# Nanobody mutations at the interface with an SCP2 domain protein

The target is an SCP2 sterol-binding domain-containing protein from Gammaproteobacteria.

Target sequence: MADIDIIYKLPSVFRGESQKDLDCVIFFNMSRPMTLIIKNGEAVVEEGEPEKPTLTLAMKDDFLITLLSGKVAGMTAVMTGKLKFKGNMALAQKLSKLFDLEKL

Starting nanobody, numbered sequentially rather than by an antibody scheme: QVQLQESGGGLVQAGGSLRLSCAKSGRTLDAFTYGWFRQAPGKEREFVAAIFANPGTTNYADSVKGRFTILRDKGMNTAYLQMNSLEPEDTAVYYCAAINFDPDDGTATPFWGQGTQVTVSS

Backbone model:
Amino acid sequence: MADIDIIYKLPSVFRGESQKDLDCVIFFNMSRPMTLIIKNGEAVVEEGEPEKPTLTLAMKDDFLITLLSGKVAGMTAVMTGKLKFKGNMALAQKLSKLFDLEKL
Amino acid sequence: QVQLQESGGGLVQAGGSLRLSCAKSGRTLDAFTYGWFRQAPGKEREFVAAIFANPGTTNYADSVKGRFTILRDKGMNTAYLQMNSLEPEDTAVYYCAAINFDPDDGTATPFWGQGTQVTVSS
């Protein structure tokens, strides 16, 4: 499975019960652009770029799981050039808490 | 445009304390996240601590938890690193880091300071 295809599995491991109030659109501007839409405790993936992303993330495909797991602090990722982001910083800080990656 | 200048480094005995300062100058920007990184000889630059602009949440590397505290003044132009219970393994050049968030589109732009040497003698 290509590293970018992990995004398709994110809805199945999304921590929806703890995130029922989260309403956002996350654009993964990576080798294959993809959008994760979170609303009402559910997550769905669409291919392509959204019109109004809440958060845009750009990184190499193989860095995605490292970022989402929290193994590298987001500040470290930005300062070392492994991550570019724009948008909602509070959402960016929560990224490592949104998914139960052990279930992948 | 934005400049970060560290101060407060020096030589200290093991078990001692030191307080680093990072002064931001240049254009005043709306929001910064401040951080401290360090680099020992022959090692990669590693994360030490961060304090986010909103809501002021802090994050620390495991190796410094309980010993180091990151602070900022209310004007958000100065960040500090209080370092207690220093060990020889803390010897490194300490770099201030900041991320500016553009208020219009939220673009994150990183800035580095020049570094200050901290040496902990046994």
């Amino acid at each position: 499975m290509a590293d970018i295809d992990i995004i398709y599995k994110l809805p199945s491991v999304f921590r929806g019960e703890s995130q029922k109030d989260l309403d956002c659109v996350i654009f993964f501007n990576m080798s294959r652009p993809m959008t994760l839409i979170i609303k009402n405790g559910e997550a769905v993936v669409e291919e392509g770029e959204p019109e109004k992303p809440t958060l845009t993330l750009a990184m190499k495909d193989d860095f995605l799981i490292t970022l989402l797991s929290g193994k590298v602090a987001g500040m470290t990722a930005v300062m070392t050039g492994k991550l570019k982001f724009k948008g909602n910083m509070a959402l960016a800080q929560k990224l490592s808490k949104l998914f139960d990656l052990e279930k992948l | 445009q934005v400049q970060l200048q560290e101060s407060g480094g020096g030589l200290v005995q093991a078990g001692g304390s030191l307080r680093l300062s990072c002064a931001k100058s240049g254009r005043t920007l709306d929001a910064f996240t401040y951080g401290w990184f360090r680099q020992a000889p022959g090692k990669e630059r590693e994360f030490v601590a961060a304090i986010f602009a909103n809501p002021g949440t802090t994050n620390y590397a495991d190796s410094v938890k309980g010993r180091f505290t990151i602070l900022r003044d209310k004007g958000m132009n100065t960040a500090y690193l209080q370092m207690n219970s220093l060990e020889p393994e803390d010897t490194a050049v300490y770099y201030c880091a900041a991320i500016n968030f553009d208020p219009d589109d939220g673009t994150a732009t990183p800035f580095w300071g020049q570094g200050t040497q901290v040496t902990v003698s046994s």

All structures and changes in binding described here come from prediction, not from experiment.

## CDR3 and CDR1 beside target M75 and M79

Trial 1 makes the CDR3 mutation A98P, and the variant ranks far below the template (the best design so far, here the starting nanobody). Binder A98 only grazes M75 and M79, two helical residues of the target, yet with proline the model finds no reliable binding arrangement. Proline restricts the backbone and removes an amide hydrogen, so it may distort the base of CDR3.

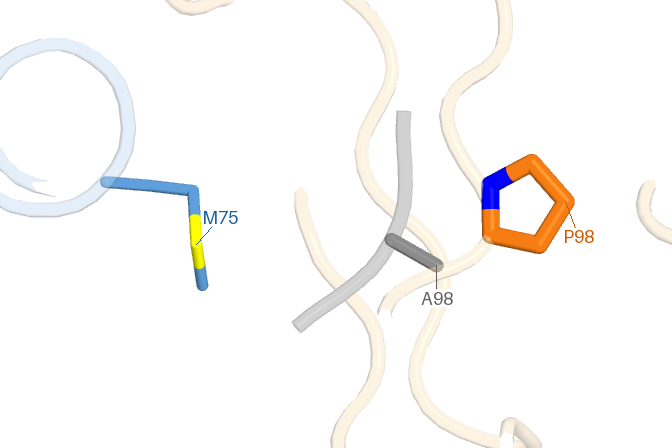
A98P near target M75, with the old side chain in gray, the new one in orange and the target in blue. The close-ups each come from a single predicted structure, whose polar contacts are dashed; a bond that most other predictions lack is treated as absent in the text.

Trial 2 tests P110Y, also in CDR3, and gives a large predicted loss. Binder P110 rests against target M79, whereas the tyrosine variant cannot be placed with confidence. The compact proline ring probably both fits the methionine and shapes the loop, roles that a large aromatic side chain may not fill.

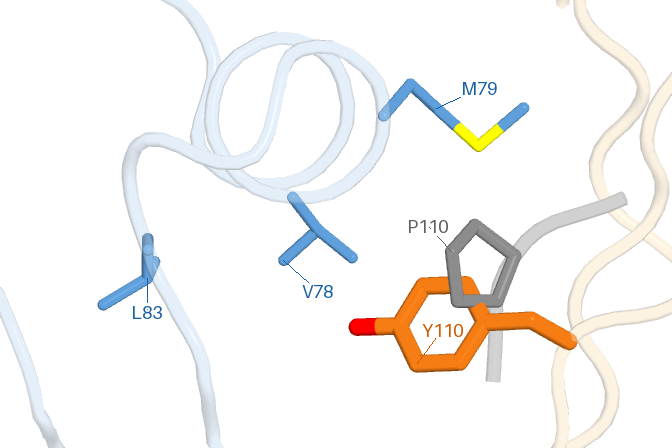
P110Y with target V78, M79 and L83.

In trial 3, the CDR1 mutation Y34W makes the modelled interaction much weaker. Binder Y34 has only marginal contact with target M75, and the tryptophan variant has no well-defined position on the target. With so little direct contact at stake, the larger ring may instead disturb the nanobody's own packing around CDR1.

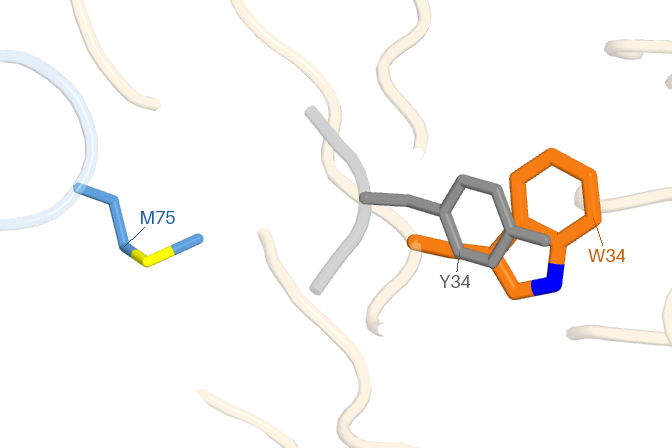
Y34W with target M75.

Trial 4 introduces A98I, and predicted affinity is essentially unchanged. Like alanine, isoleucine only brushes target M75 and M79, so the added hydrocarbon makes no new packing. This tolerance of bulk suggests that the trouble with proline lies in the backbone. The template keeps A98.

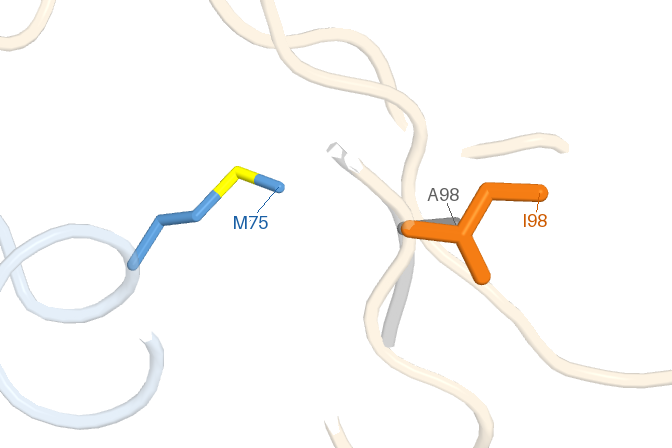
A98I with target M75.

With P110E in trial 5, the nanobody is far less likely to bind, by the model. The proline that lies against target M79 is gone, and no dependable complex emerges. A carboxylate is a poor partner for methionine, but since uncharged tyrosine also fares badly, losing proline is the simpler explanation.

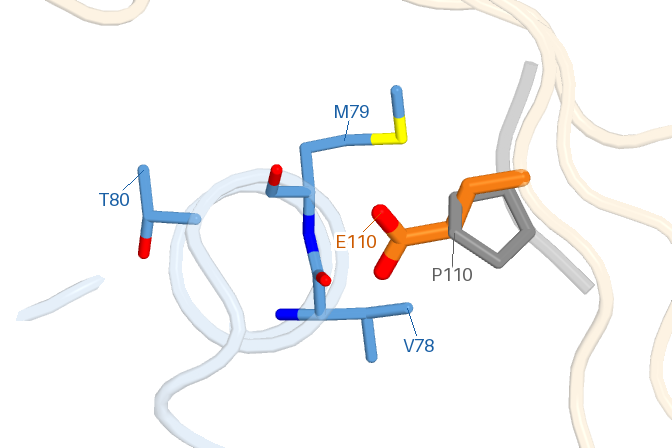
P110E overlaid on the template's pose, with target V78, M79 and T80.

## CDR3 along the target strand from F85 to G87

Trial 6 makes T107R, and predicted affinity falls sharply. Binder T107 lightly touches target F85 and K86, while the arginine variant has no convincing bound position. A long, positively charged side chain may be repelled by the target lysine, although crowding could also contribute.

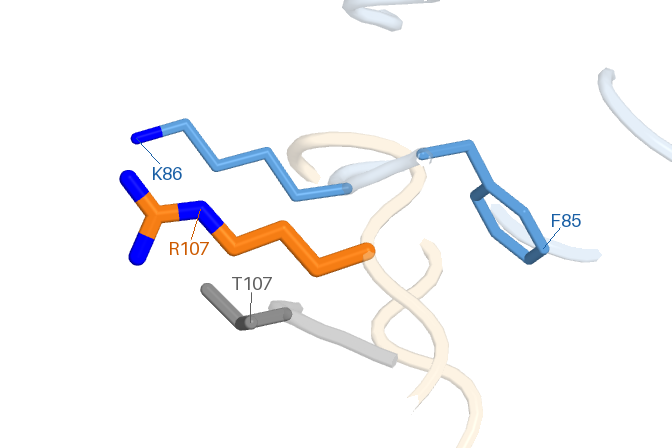
T107R overlaid on the template's pose, with target F85 and K86.

Trial 7, D105N, also ranks far lower. Binder D105 sits at the fringe of target K86 and G87, and with asparagine the model cannot settle on a complex. The mutation removes a negative charge near a lysine while keeping nearly the same shape, but such faint contacts do not explain so large an effect.

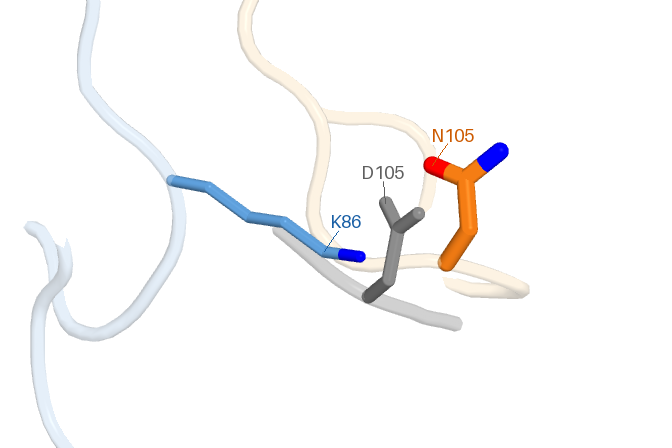
D105N with target K86.

Trial 8 combines F32I in CDR1 with F101Y and G106E in CDR3, and the modelled interaction gets stronger. Binder position 32 has no consistent target contact on either side of this comparison. Binder Y101 keeps the packing that phenylalanine makes against target F85 and M89, and adds a hydrogen bond to the backbone of target G87. Binder E106 retains glycine's backbone hydrogen bond with that same G87 and now packs against it too. Nearby, binder T107 gains packing against target K86, while binder A108 loses its backbone hydrogen bond with target F85.

Tyrosine plausibly suits this site because it offers a ring to the hydrophobic side chains and a hydroxyl to the backbone. The mutations arrive together, however, so none can be credited alone. All three are carried forward in the new template.

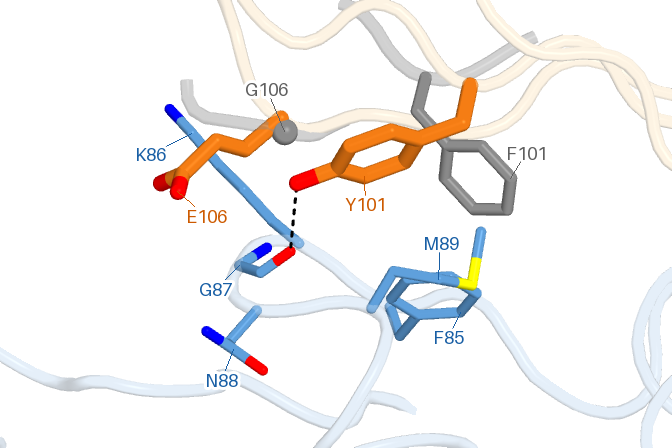
F101Y and G106E with target F85, K86, G87, N88 and M89.

## CDR3 between the target's helices and strand

Trial 9 tests A98V, which ranks about level with the template and is not kept. Alanine skims target M75 and M79, and valine skims only M79. As with isoleucine, a larger hydrophobic side chain appears to be accommodated without adding useful contact.

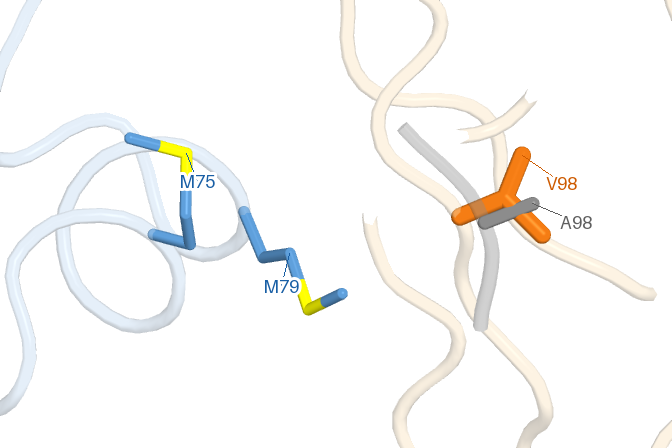
A98V with target M75 and M79.

In trial 10, Y101W brings a large predicted loss. Tryptophan still lies against target M89, but it gives up tyrosine's packing against target F85 and the hydrogen bond to target G87. Both phenylalanine and tyrosine reach F85 and M89 together, which suggests that a single six-membered ring fits here better than the larger indole.

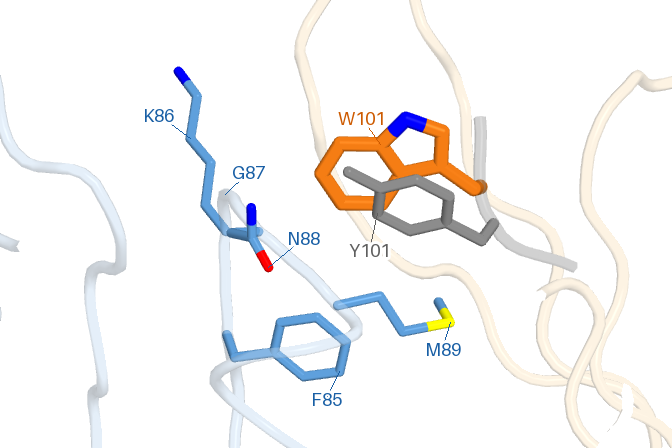
Y101W with target F85, K86, G87, N88 and M89.

Trial 11 joins three CDR3 mutations, Y101L, P110L and F111Y, and predicted affinity drops steeply. In the template, binder Y101 engages target F85, G87 and M89, binder P110 presses against target M79, and binder F111 just reaches that methionine. The variant yields no trustworthy complex. Losing either the tyrosine or the proline could be costly, judging by earlier trials, but the three effects cannot be separated.

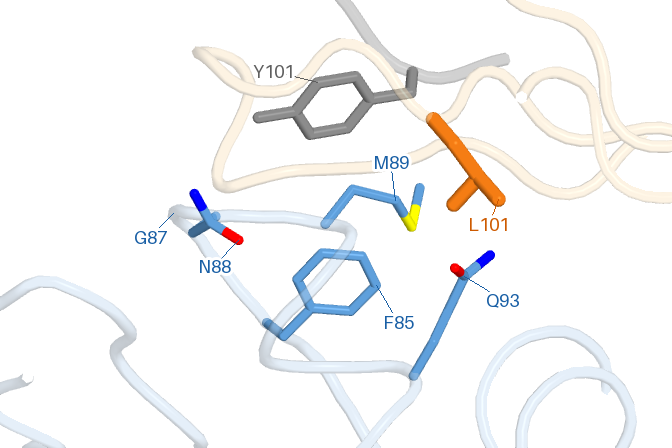
Y101L overlaid on the template's pose, with target F85, G87, N88, M89 and Q93.

Trial 12 combines G35R in CDR1 with D105G and E106Y in CDR3, and the variant ranks much lower. Binder G35 and D105 make only glancing contact with target M75 and K86, respectively, while binder E106 hydrogen-bonds to and packs against target G87. After mutation, the nanobody's placement is uncertain. Arginine may crowd the space left by glycine, or the other mutations may reshape the loop, but this trial isolates neither possibility.

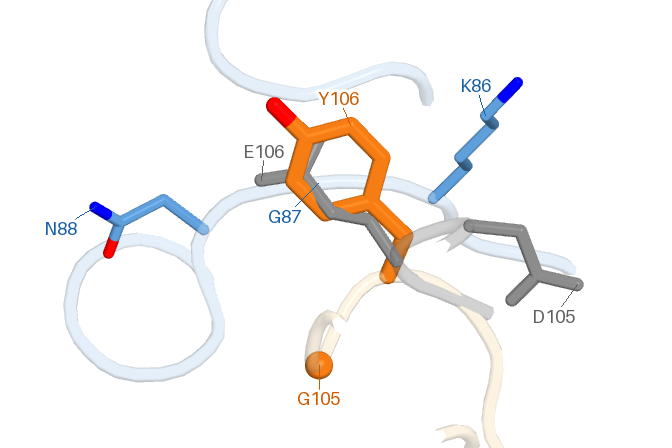
E106Y and D105G with target K86, G87 and N88.

Trial 13 makes F111L near the end of CDR3, and predicted affinity rises. Binder F111 scarcely meets target M79, and leucine has no persistent target contact at all, so the contacts at this position do not explain the gain. One possibility is that the smaller side chain lets neighbouring residues settle more favorably. The variant becomes the template.

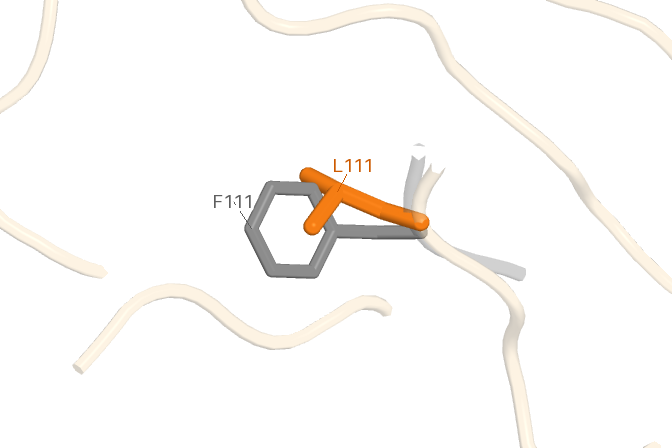
F111L, with no target residue close enough to be drawn.

In trial 14, the CDR3 mutation I99L leaves the modelled interaction far weaker. Binder I99 nestles against target M75, V78 and M79, whereas leucine keeps only V78. The two side chains share a size and are similarly hydrophobic, so shape is the likely cause: isoleucine branches closer to the backbone, which may position it to meet both methionines.

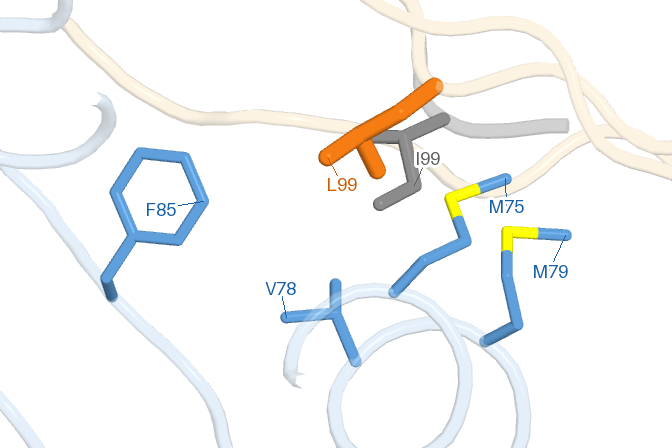
I99L with target M75, V78, M79 and F85.

## The CDR loops around target M79, F85 and K86

Trial 15 combines N54A in CDR2 with T107E and A108P in CDR3, and by the model the variant is much less likely to bind. In the template, binder N54 grazes target Q93, binder T107 lies against target K86, and binder A108 against target F85. No credible bound structure is found for the variant. Glutamate might be expected to pair with the lysine, but any such benefit is not apparent in this combination.

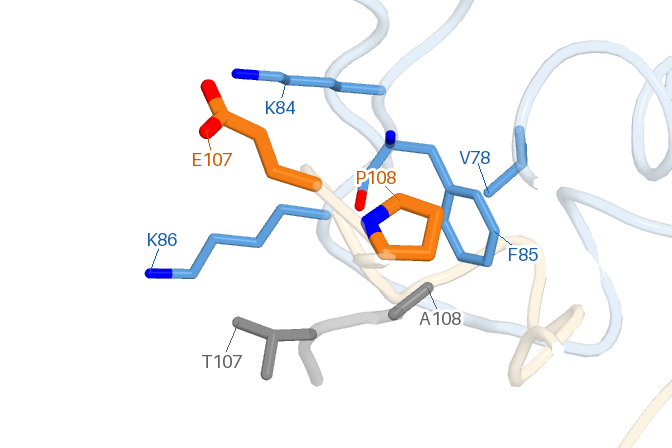
A108P and T107E overlaid on the template's pose, with target V78, K84, F85 and K86.

Trial 16 tests A108P alone and gives a predicted loss, though a smaller one. Proline preserves alanine's packing against target F85, but contacts shift elsewhere. Binder T33 loses target M79, and in the nanobody framework F37 trades target T80 for M75 while F47 trades target T76 for A73. A stiffer loop may change how the whole nanobody sits. The milder result suggests that N54A, T107E or both add to the loss in trial 15.

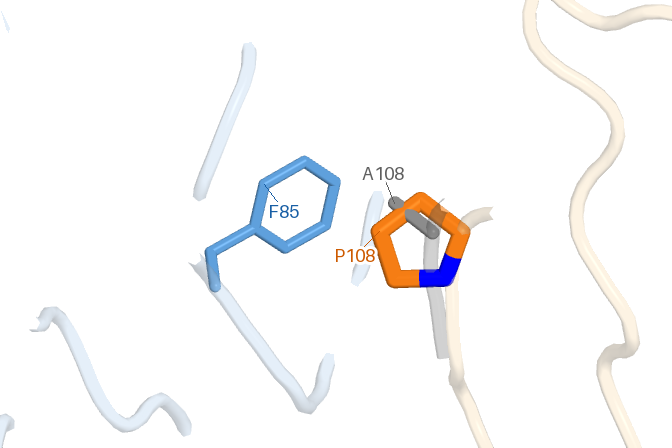
A108P with target F85.

With Y34M in trial 17, predicted affinity falls. Binder Y34 lightly touches target M79 in this template, and methionine makes no lasting contact. Binder T33, F37 and F47 also lose their packing against target M79, T80 and T76, respectively. Together with Y34W, this suggests that the tyrosine supports the residues that form the binding surface.

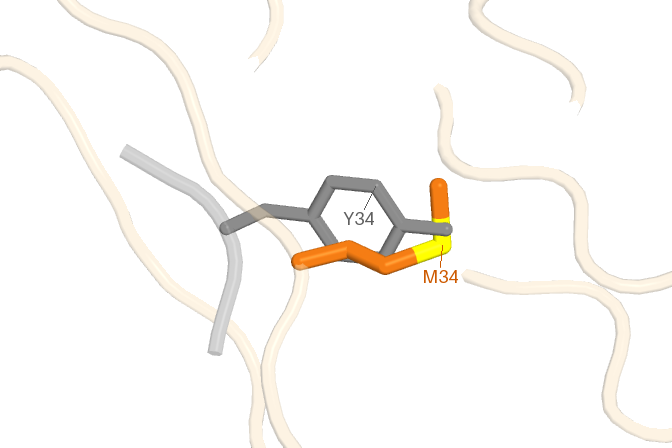
Y34M, with no target residue near enough to be shown.

Trial 18 introduces D105T, and the modelled interaction stays about the same, so the template keeps D105. Aspartate and threonine both make minimal contact with target K86. A negative charge therefore seems unnecessary here, at least in this template, and the large loss with D105N in the starting nanobody remains unexplained.

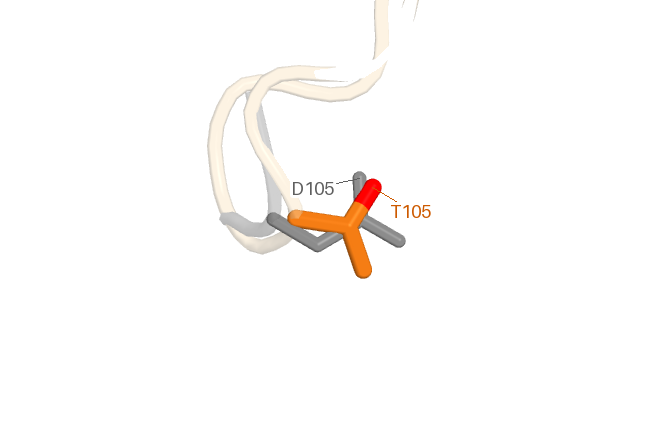
D105T, with no target residue within drawing range.

## The whole interface

The best design is the template from trial 13, which carries F32I, F101Y, G106E and F111L. It ranks far above the starting nanobody, and its interface is predicted with moderate confidence.

Final sequence: QVQLQESGGGLVQAGGSLRLSCAKSGRTLDAITYGWFRQAPGKEREFVAAIFANPGTTNYADSVKGRFTILRDKGMNTAYLQMNSLEPEDTAVYYCAAINYDPDDETATPLWGQGTQVTVSS

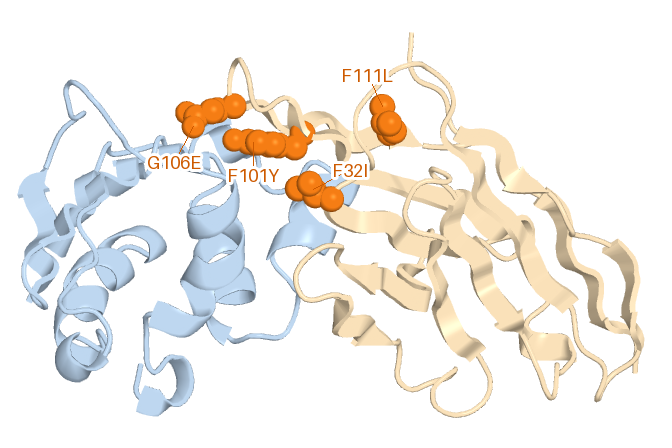
The final complex, with the target in pale blue, the nanobody in pale orange and the side chains that differ from the start as orange spheres.

The predictions favor a binder that covers the target's helical patch of M75, T76, V78, M79 and T80 with closely fitting, mostly hydrophobic side chains. Target M79 is the centre, contacted by binder T33, F37, A97, I99, P110 and W112, the last of which also hydrogen-bonds to its backbone. Binder F47 covers target T76, binder F52 meets target M75, and in the final model binder I32 reaches target M75 and M89. Of these positions, the two tested singly favor isoleucine at 99 and proline at 110.

Along the target strand, the predictions favor a single aromatic ring at binder position 101 against target F85 and M89, with tyrosine also able to hydrogen-bond to target G87. The backbone of binder position 106 pairs with that glycine, and the small binder residues T107 and A108 lie against target K86 and F85. Just outside the main contacts, tyrosine is preferred at binder position 34, and leucine over phenylalanine at 111.

By the model, the changes to avoid in the binder are proline at 98 or 108, leucine at 99, tryptophan at 101, asparagine at 105, arginine at 107, and the tested replacements of Y34 and P110. Extra hydrophobic bulk at 98 brings no predicted benefit. Overall, the predictions favor side chains whose shape fits the target's methionines and F85, on a CDR3 that keeps its hydrogen bonds to target G87.